The target was a tail assembly protein.

Target sequence: MTTNSPVVVTMKDIRACKMCSGGTRDFFRRHNMDWSKFLAEGLPEEQFIATGDAMAMQVVNKARERHGR

Starting nanobody (VHH), numbered sequentially along the chain: QVQLVESGGGLVQAGGSLRLSCAASGFTDPIVAMAWYRQAPGKEREWVAAIVIRYGDTRYADSVKGRFTISRDNAKNTVYLQMNSLKPEDTAVYYCNVNTRVSANTYESYWGQGTQVTVSA

In silico complex, binder last:
């Protein structure tokens, strides 16, 4: 079990939640999250959790499922 | 029994400084991140700054970058917002936000009662 590494959220997880791209881009802007870095390598789950946003938590849950967690 | 106690708000003249505190107590689950939001009258709540506890990474809204600093005291489970060079547009109720990991796939978000910051011209 590789449980100590942070889960990395990627665009796969956004798509799994069926979120629109416009709303996702705006969310990143509102929280000053790095869109280019996200597209290139993803972002750690903690950045999403730090928003306190229920939709961000759903995305994190999809990412964790994808990593077997 | 979870408590978030915000303090440090008040009335200050433009160009002045304030330091907000948010003391977190009664948490039994690991705190993942802490943040500050603000809401001005008639406006939507706006994210201001956040800190990721594990790494200490900080992020700031563009409107406050360079003027506000978020920090924490690990020993006290307390997060601070140092606000310098305050402007009238910074007038708002400032809310502390704490996010915990309850289980592998469950997170809880907690909000303080808010502290008023008023910046006069």
């Amino acid at each position: 079990m590789t449980t100590n590494s942070p889960v990395v959220v990627t665009m796969k997880d956004i798509r799994a939640c069926k979120m629109c791209s416009g709303g996702t881009r705006d969310f990143f802007r509102r929280h000053n999250m790095d869109w280019s870095k996200f597209l290139a390598e993803g972002l750690p789950e903690e950045q999403f959790i730090a928003t306190g946003d229920a939709m961000a938590m759903q995305v994190v849950n999809k990412a964790r499922e994808r990593h077997g967690r | 029994q979870v408590q978030l106690v915000e303090s440090g708000g008040g009335l200050v003249q433009a160009g002045g400084s304030l330091r907000l505190s948010c003391a977190a107590s009664g948490f039994t689950d690991p705190i993942v991140a802490m943040a500050w939001y603000r809401q001005a009258p008639g406006k939507e709540r706006e994210w201001v700054a956040a800190i990721v506890i594990r790494y200490g990474d900080t992020r700031y809204a563009d409107s406050v970058k360079g003027r506000f600093t978020i920090s924490r005291d690990n020993a006290k489970n307390t997060v601070y917002l140092q606000m310098n060079s305050l402007k009238p547009e910074d007038t708002a109720v400032y809310y502390c936000n704490v996010n915990t990991r309850v289980s592998a796939n469950t997170y809880e978000s907690y909000w303080g009662q808010g502290t008023q910051v008023t910046v006069s011209a």

All structures and outcomes here were predicted by a model, and none was checked by experiment.

Round 1 made the mutations A104R, N105Y and E108Q in the binder's CDR3 loop. The backbones of A104 and N105 had hydrogen-bonded to target R64 and N61, respectively, while E108 had no steady partner. Predicted affinity was essentially unchanged, and the starting design was retained. Both backbone bonds survived, R104 reached target G68 and R69, and Y105 lay against target N61, R64, E65 and R69. The added contacts either contributed little or were offset by a cost among the mutations.

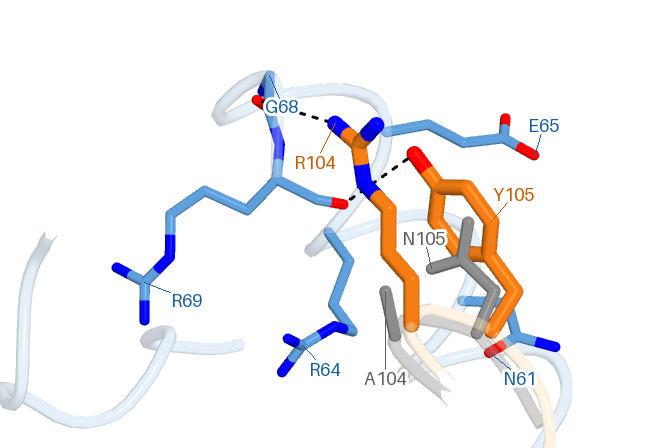
N105Y and A104R near target N61, R64, E65, G68 and R69, with old side chains gray, new ones orange and target residues blue. In every panel, a dashed line is a polar contact in that particular model; the description keeps to bonds found in a majority of the models.

Round 2 paired A35I in CDR1 with N105R. A35 had only grazed target A50, and N105 had its backbone bond to target N61. The modelled interaction got stronger, making this the best design so far. I35 rested against target A50 and T51, while R105 kept the backbone bond and reached target E65. Either fuller packing or a positive charge beside that glutamate could have helped.

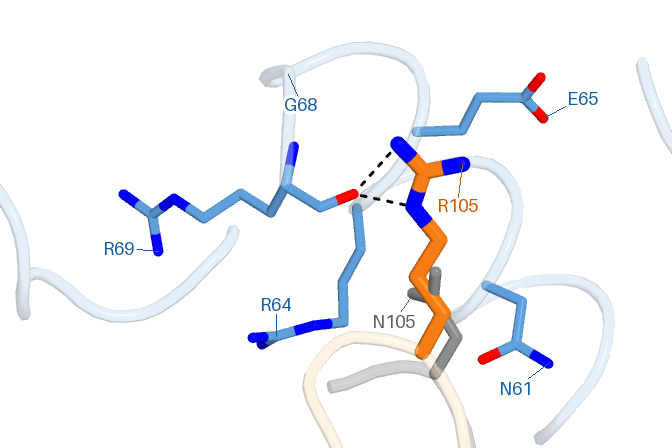
N105R beside target N61, R64, E65, G68 and R69.

Round 3 tried A50M in CDR2 and R101Y in CDR3. Binder A50 had touched the target's own A50, and R101 had sat near the like charge of target R64. Predicted affinity decreased sharply, and both mutations were dropped. The model could not place the binder reliably, leaving no new contacts to interpret. Methionine may have crowded a tight spot, though the lost arginine could also have mattered.

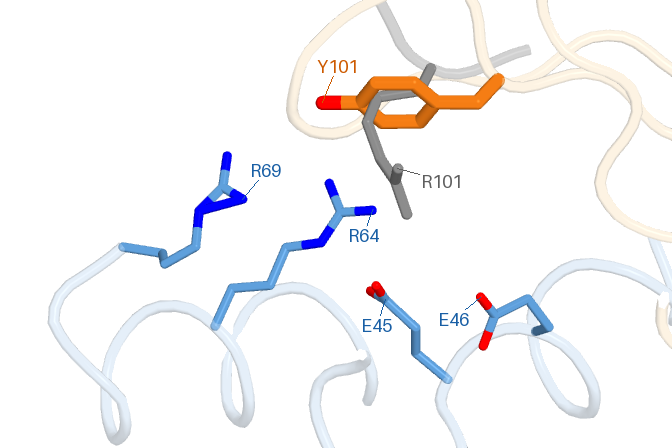
R101Y with target E45, E46, R64 and R69.

Round 4 combined D29S, the reversion I35A and A104R. D29 had no lasting contact, I35 had pressed on target A50 and T51, and A104 had brushed target R64. Predicted affinity increased, so the best design so far now carried S29, R104 and R105, with alanine back at 35. R104 bonded through its backbone to target R64, lay along target R69 and hydrogen-bonded to that residue's backbone. Arginine's long reach plausibly suited this end of the target chain, although its effect was not isolated.

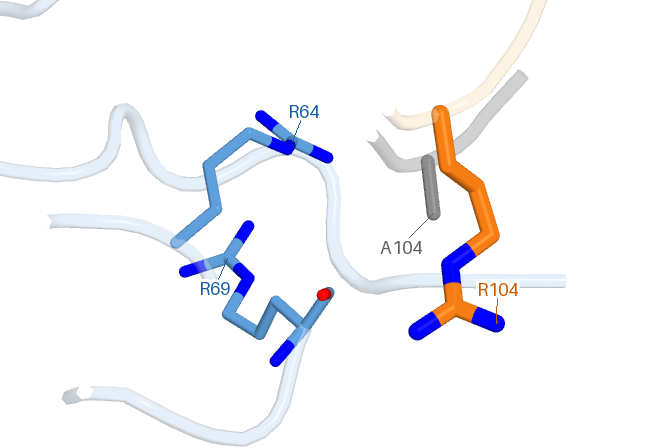
A104R next to target R64 and R69.

Round 5 introduced N99F, R104E and S109D. N99 had hydrogen-bonded to the backbone of target I49 and touched target I49 and M57. R104 had engaged target R64 and R69, and S109 had skimmed target G52. The modelled interaction became much weaker, and the set was discarded. No dependable binding arrangement emerged. Phenylalanine could not supply asparagine's side-chain hydrogen bond, one possible cause alongside its bulk and the added negative charges.

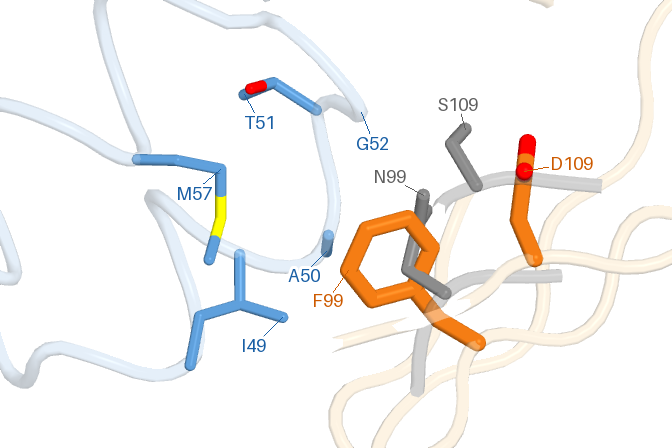
N99F and S109D near target I49, A50, T51, G52 and M57.

In round 6 the mutations were R101N, R105D and Y107V. R101 had formed a salt bridge with target E45, and R105 another with target E65. Y107 had covered target I49 and M57 and hydrogen-bonded to target N61. A large decrease in predicted affinity ruled the variant out. N101 bonded to target R64 and V107 kept the hydrophobic contacts, but the salt bridges and tyrosine's hydrogen bond vanished. Those losses probably outweighed any relief of repulsion near target R64.

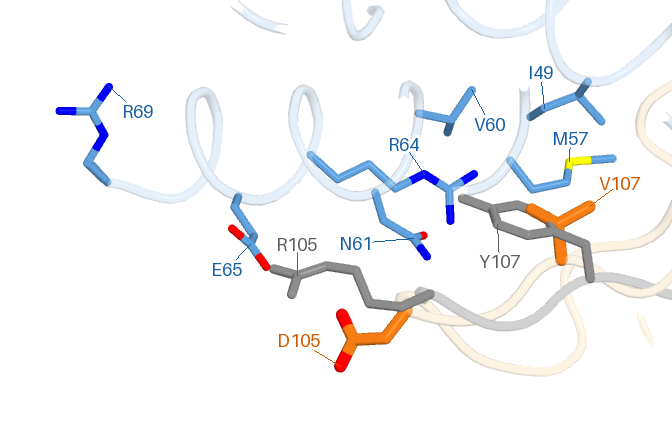
Y107V and R105D among target I49, M57, N61, R64 and E65.

Round 7 joined R54T and Y55Q in CDR2 to R101W. R54 had bonded to the backbone of target N4 and paired with target E46, Y55 had leaned on target P6, and R101 had paired with target E45. The modelled interaction weakened, so nothing was kept. T54 and Q55 made only glancing contact, and W101 lay against target R64. Losing charge pairing with the neighbouring glutamates was a likely cost.

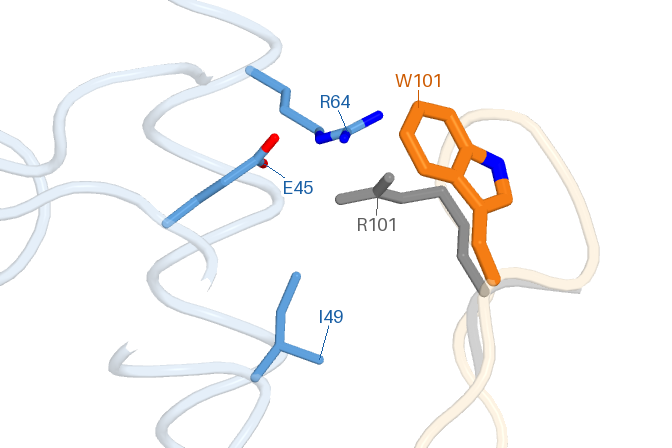
R101W with target E45, I49 and R64.

Round 8 tested D57T, R105Y and E108A. D57 had grazed target Q47, E108 had no regular partner, and R105 had contacted target N61, E65 and R69. Predicted affinity fell steeply, and the round 4 design stayed. Y105 spread over target R64, E65 and R69 but formed no salt bridge, and binder Y107 lost its bond to target N61. As in round 1, broad aromatic contact brought no net gain, suggesting that charge mattered more here.

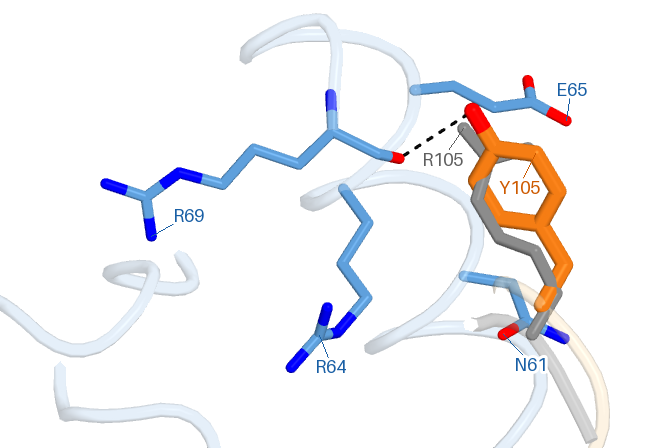
R105Y beside target N61, R64, E65 and R69.

Round 9 made R105T and S109T. R105 had held the salt bridge to target E65, whereas S109 had scarcely reached target G52. The result was a much weaker modelled interaction, and neither mutation was kept. T105 retained only the backbone bond to target N61, T109 made faint contacts, and Y107 again lost its hydrogen bond. A short, neutral side chain at 105 seemed a poor substitute for arginine.

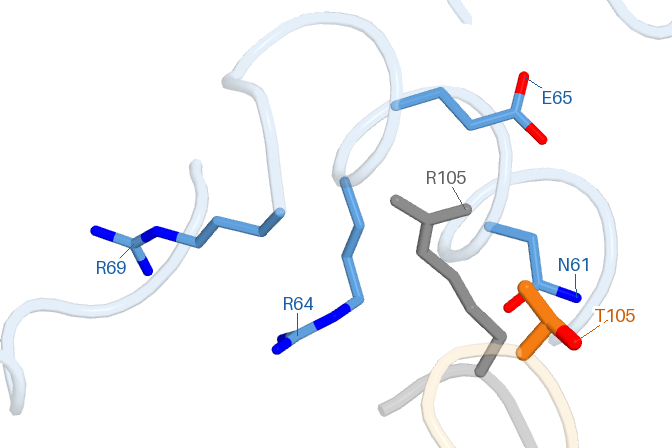
R105T near target N61, R64, E65 and R69.

Round 10 brought A50I and R104F. Binder A50 had lightly touched target A50, and R104 had bonded to target R64 and R69. Predicted affinity dropped greatly, and the pair was set aside. The binder's placement was too uncertain to show why. As in round 3, a larger residue at binder position 50 might have lacked room, but neither round changed it alone.

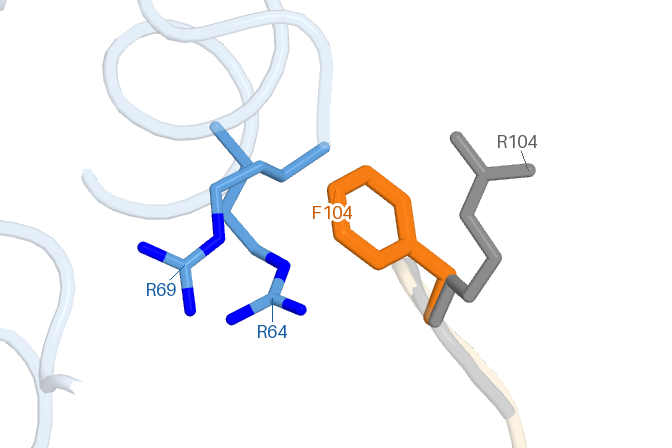
R104F laid onto the earlier design's pose, with target R64 and R69.

Round 11 combined A33W, R105A and Y107L. A33 had sat against target A50, R105 against target N61 and E65, and Y107 against target I49, M57 and N61. The modelled interaction got far weaker, and the variant was rejected. The model settled on no trustworthy complex. Tryptophan may have been too large for alanine's place, while the other mutations removed polar groups that had bonded to the target.

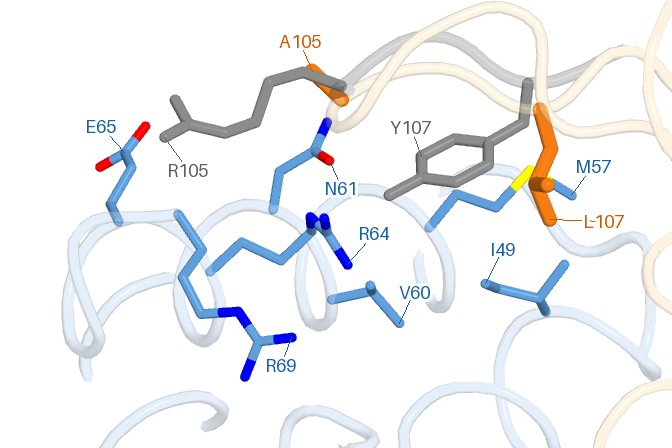
Y107L and R105A laid onto the earlier design's pose, near target I49, M57, N61 and E65.

Round 12 tried R104D and R105T. Both arginines had bonded to the backbone of target R69, and R105 had also paired with target E65. Predicted affinity decreased, so the arginines stayed. D104 gained a salt bridge to target R64, but the contacts with target E65 and R69 disappeared. The decline was smaller than in round 9, which shared R105T, so the new bridge may have compensated in part, though that round also changed binder S109.

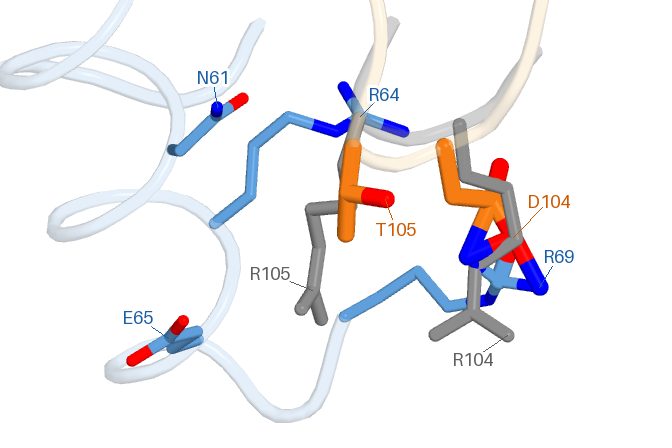
R105T and R104D with target N61, R64, E65 and R69.

Round 13 introduced R101I and R105Q, at the residues that had paired with target E45 and E65. The modelled interaction weakened greatly, and neither was adopted. I101 touched target I49, and Q105 touched target N61. Neutral packing apparently could not replace the salt bridges.

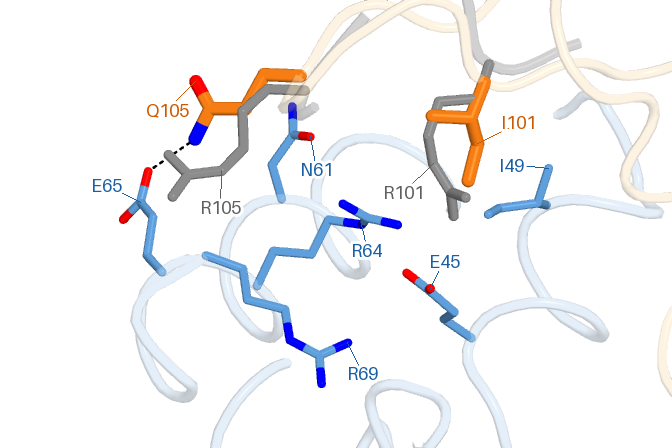
R105Q and R101I among target E45, I49, N61 and E65.

Round 14 made A35M and N97T. Both original residues had brushed target A50, and N97 had also skimmed target G52. Predicted affinity showed a large decrease, leaving the best design so far unchanged. M35 pressed on target A50, T51 and G52, T97 had no steady contact, and binder Y37 lost its hydrogen bond to target H31. Methionine may have shifted the framework, but isoleucine had caused similar shifts in round 2, so the contacts did not fully explain this result.

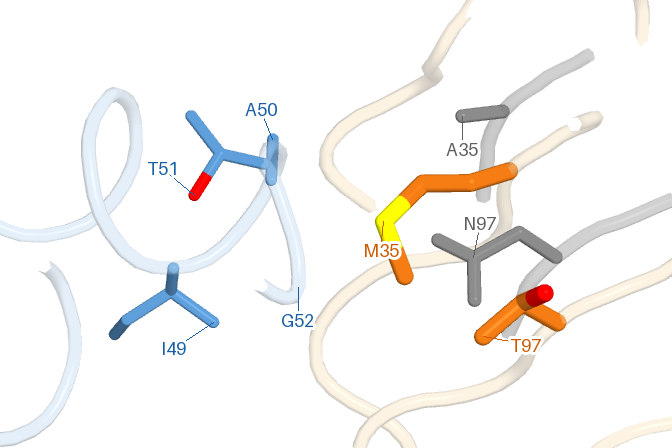
A35M and N97T near target I49, A50, T51 and G52.

Round 15 tested S29D, R105N and Y107F. S29 had no stable partner, R105 had reached target N61, E65 and R69, and Y107 had hydrogen-bonded to target N61. The modelled interaction was far weaker, and the mutations were dropped. N105 kept only its backbone bond, while F107 covered target I49, M57 and V60 but lacked tyrosine's hydroxyl. The missing polar contacts were the likeliest cause.

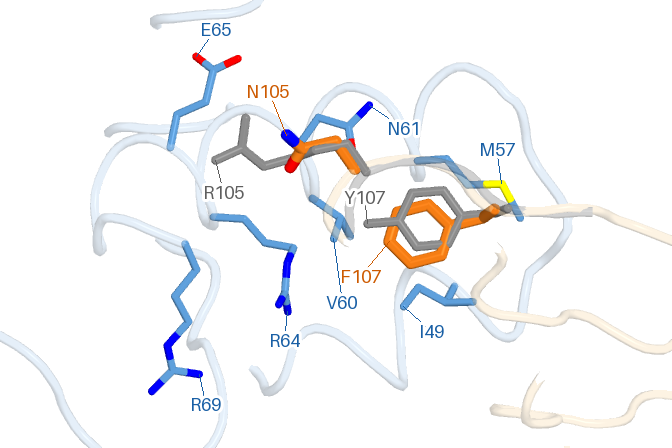
Y107F and R105N with target I49, M57, V60, N61 and E65.

Round 16 paired Y55D with T106S. Y55 had rested on target P6, and T106 had no consistent contact. Predicted affinity increased, and both mutations were carried forward. Neither new residue touched the target steadily, but binder R54 now lay against target P6. A small rearrangement of CDR2 may have helped, though the contacts gave no clear explanation.

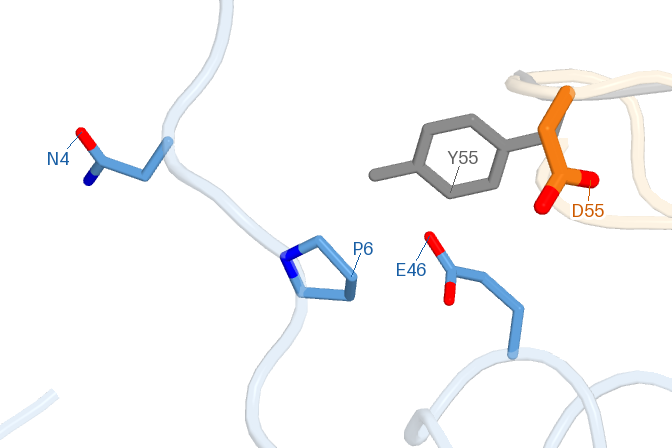
Y55D near target N4, P6 and E46.

The round 16 design was the best overall, with predicted affinity far above that of the start. It carried D29S, Y55D, A104R, N105R and T106S.

Final sequence: QVQLVESGGGLVQAGGSLRLSCAASGFTSPIVAMAWYRQAPGKEREWVAAIVIRDGDTRYADSVKGRFTISRDNAKNTVYLQMNSLKPEDTAVYYCNVNTRVSRRSYESYWGQGTQVTVSA

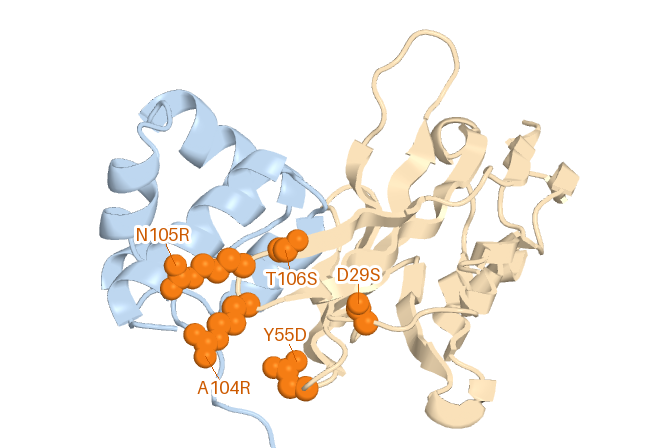
The final complex, with the target pale blue, the binder pale orange and side chains that differ from the start as orange spheres.

The predictions favored a binder that met the target's glutamates with arginines: R54 at target E46, R101 at target E45 and R105 near target E65. They also favored arginine at 104, reaching target R69. Beside these charges, binder N99 and Y107 covered the hydrophobic target residues I49 and M57 while supplying hydrogen bonds, so both positions appeared to need side chains able to pack and bond. Binder V32 and V52 against target E46, with Y37, W47, R59, Y60 and D62 around target H31, N32 and T51, supported the interface but were never varied.

The predictions disfavored variants that replaced R101, R105 or Y107, or that put bulky residues at binder positions 33, 50 or 99, although each such mutation came with others. Small residues facing target A50 were the safer choice, and extra packing generally did not make up for a lost salt bridge.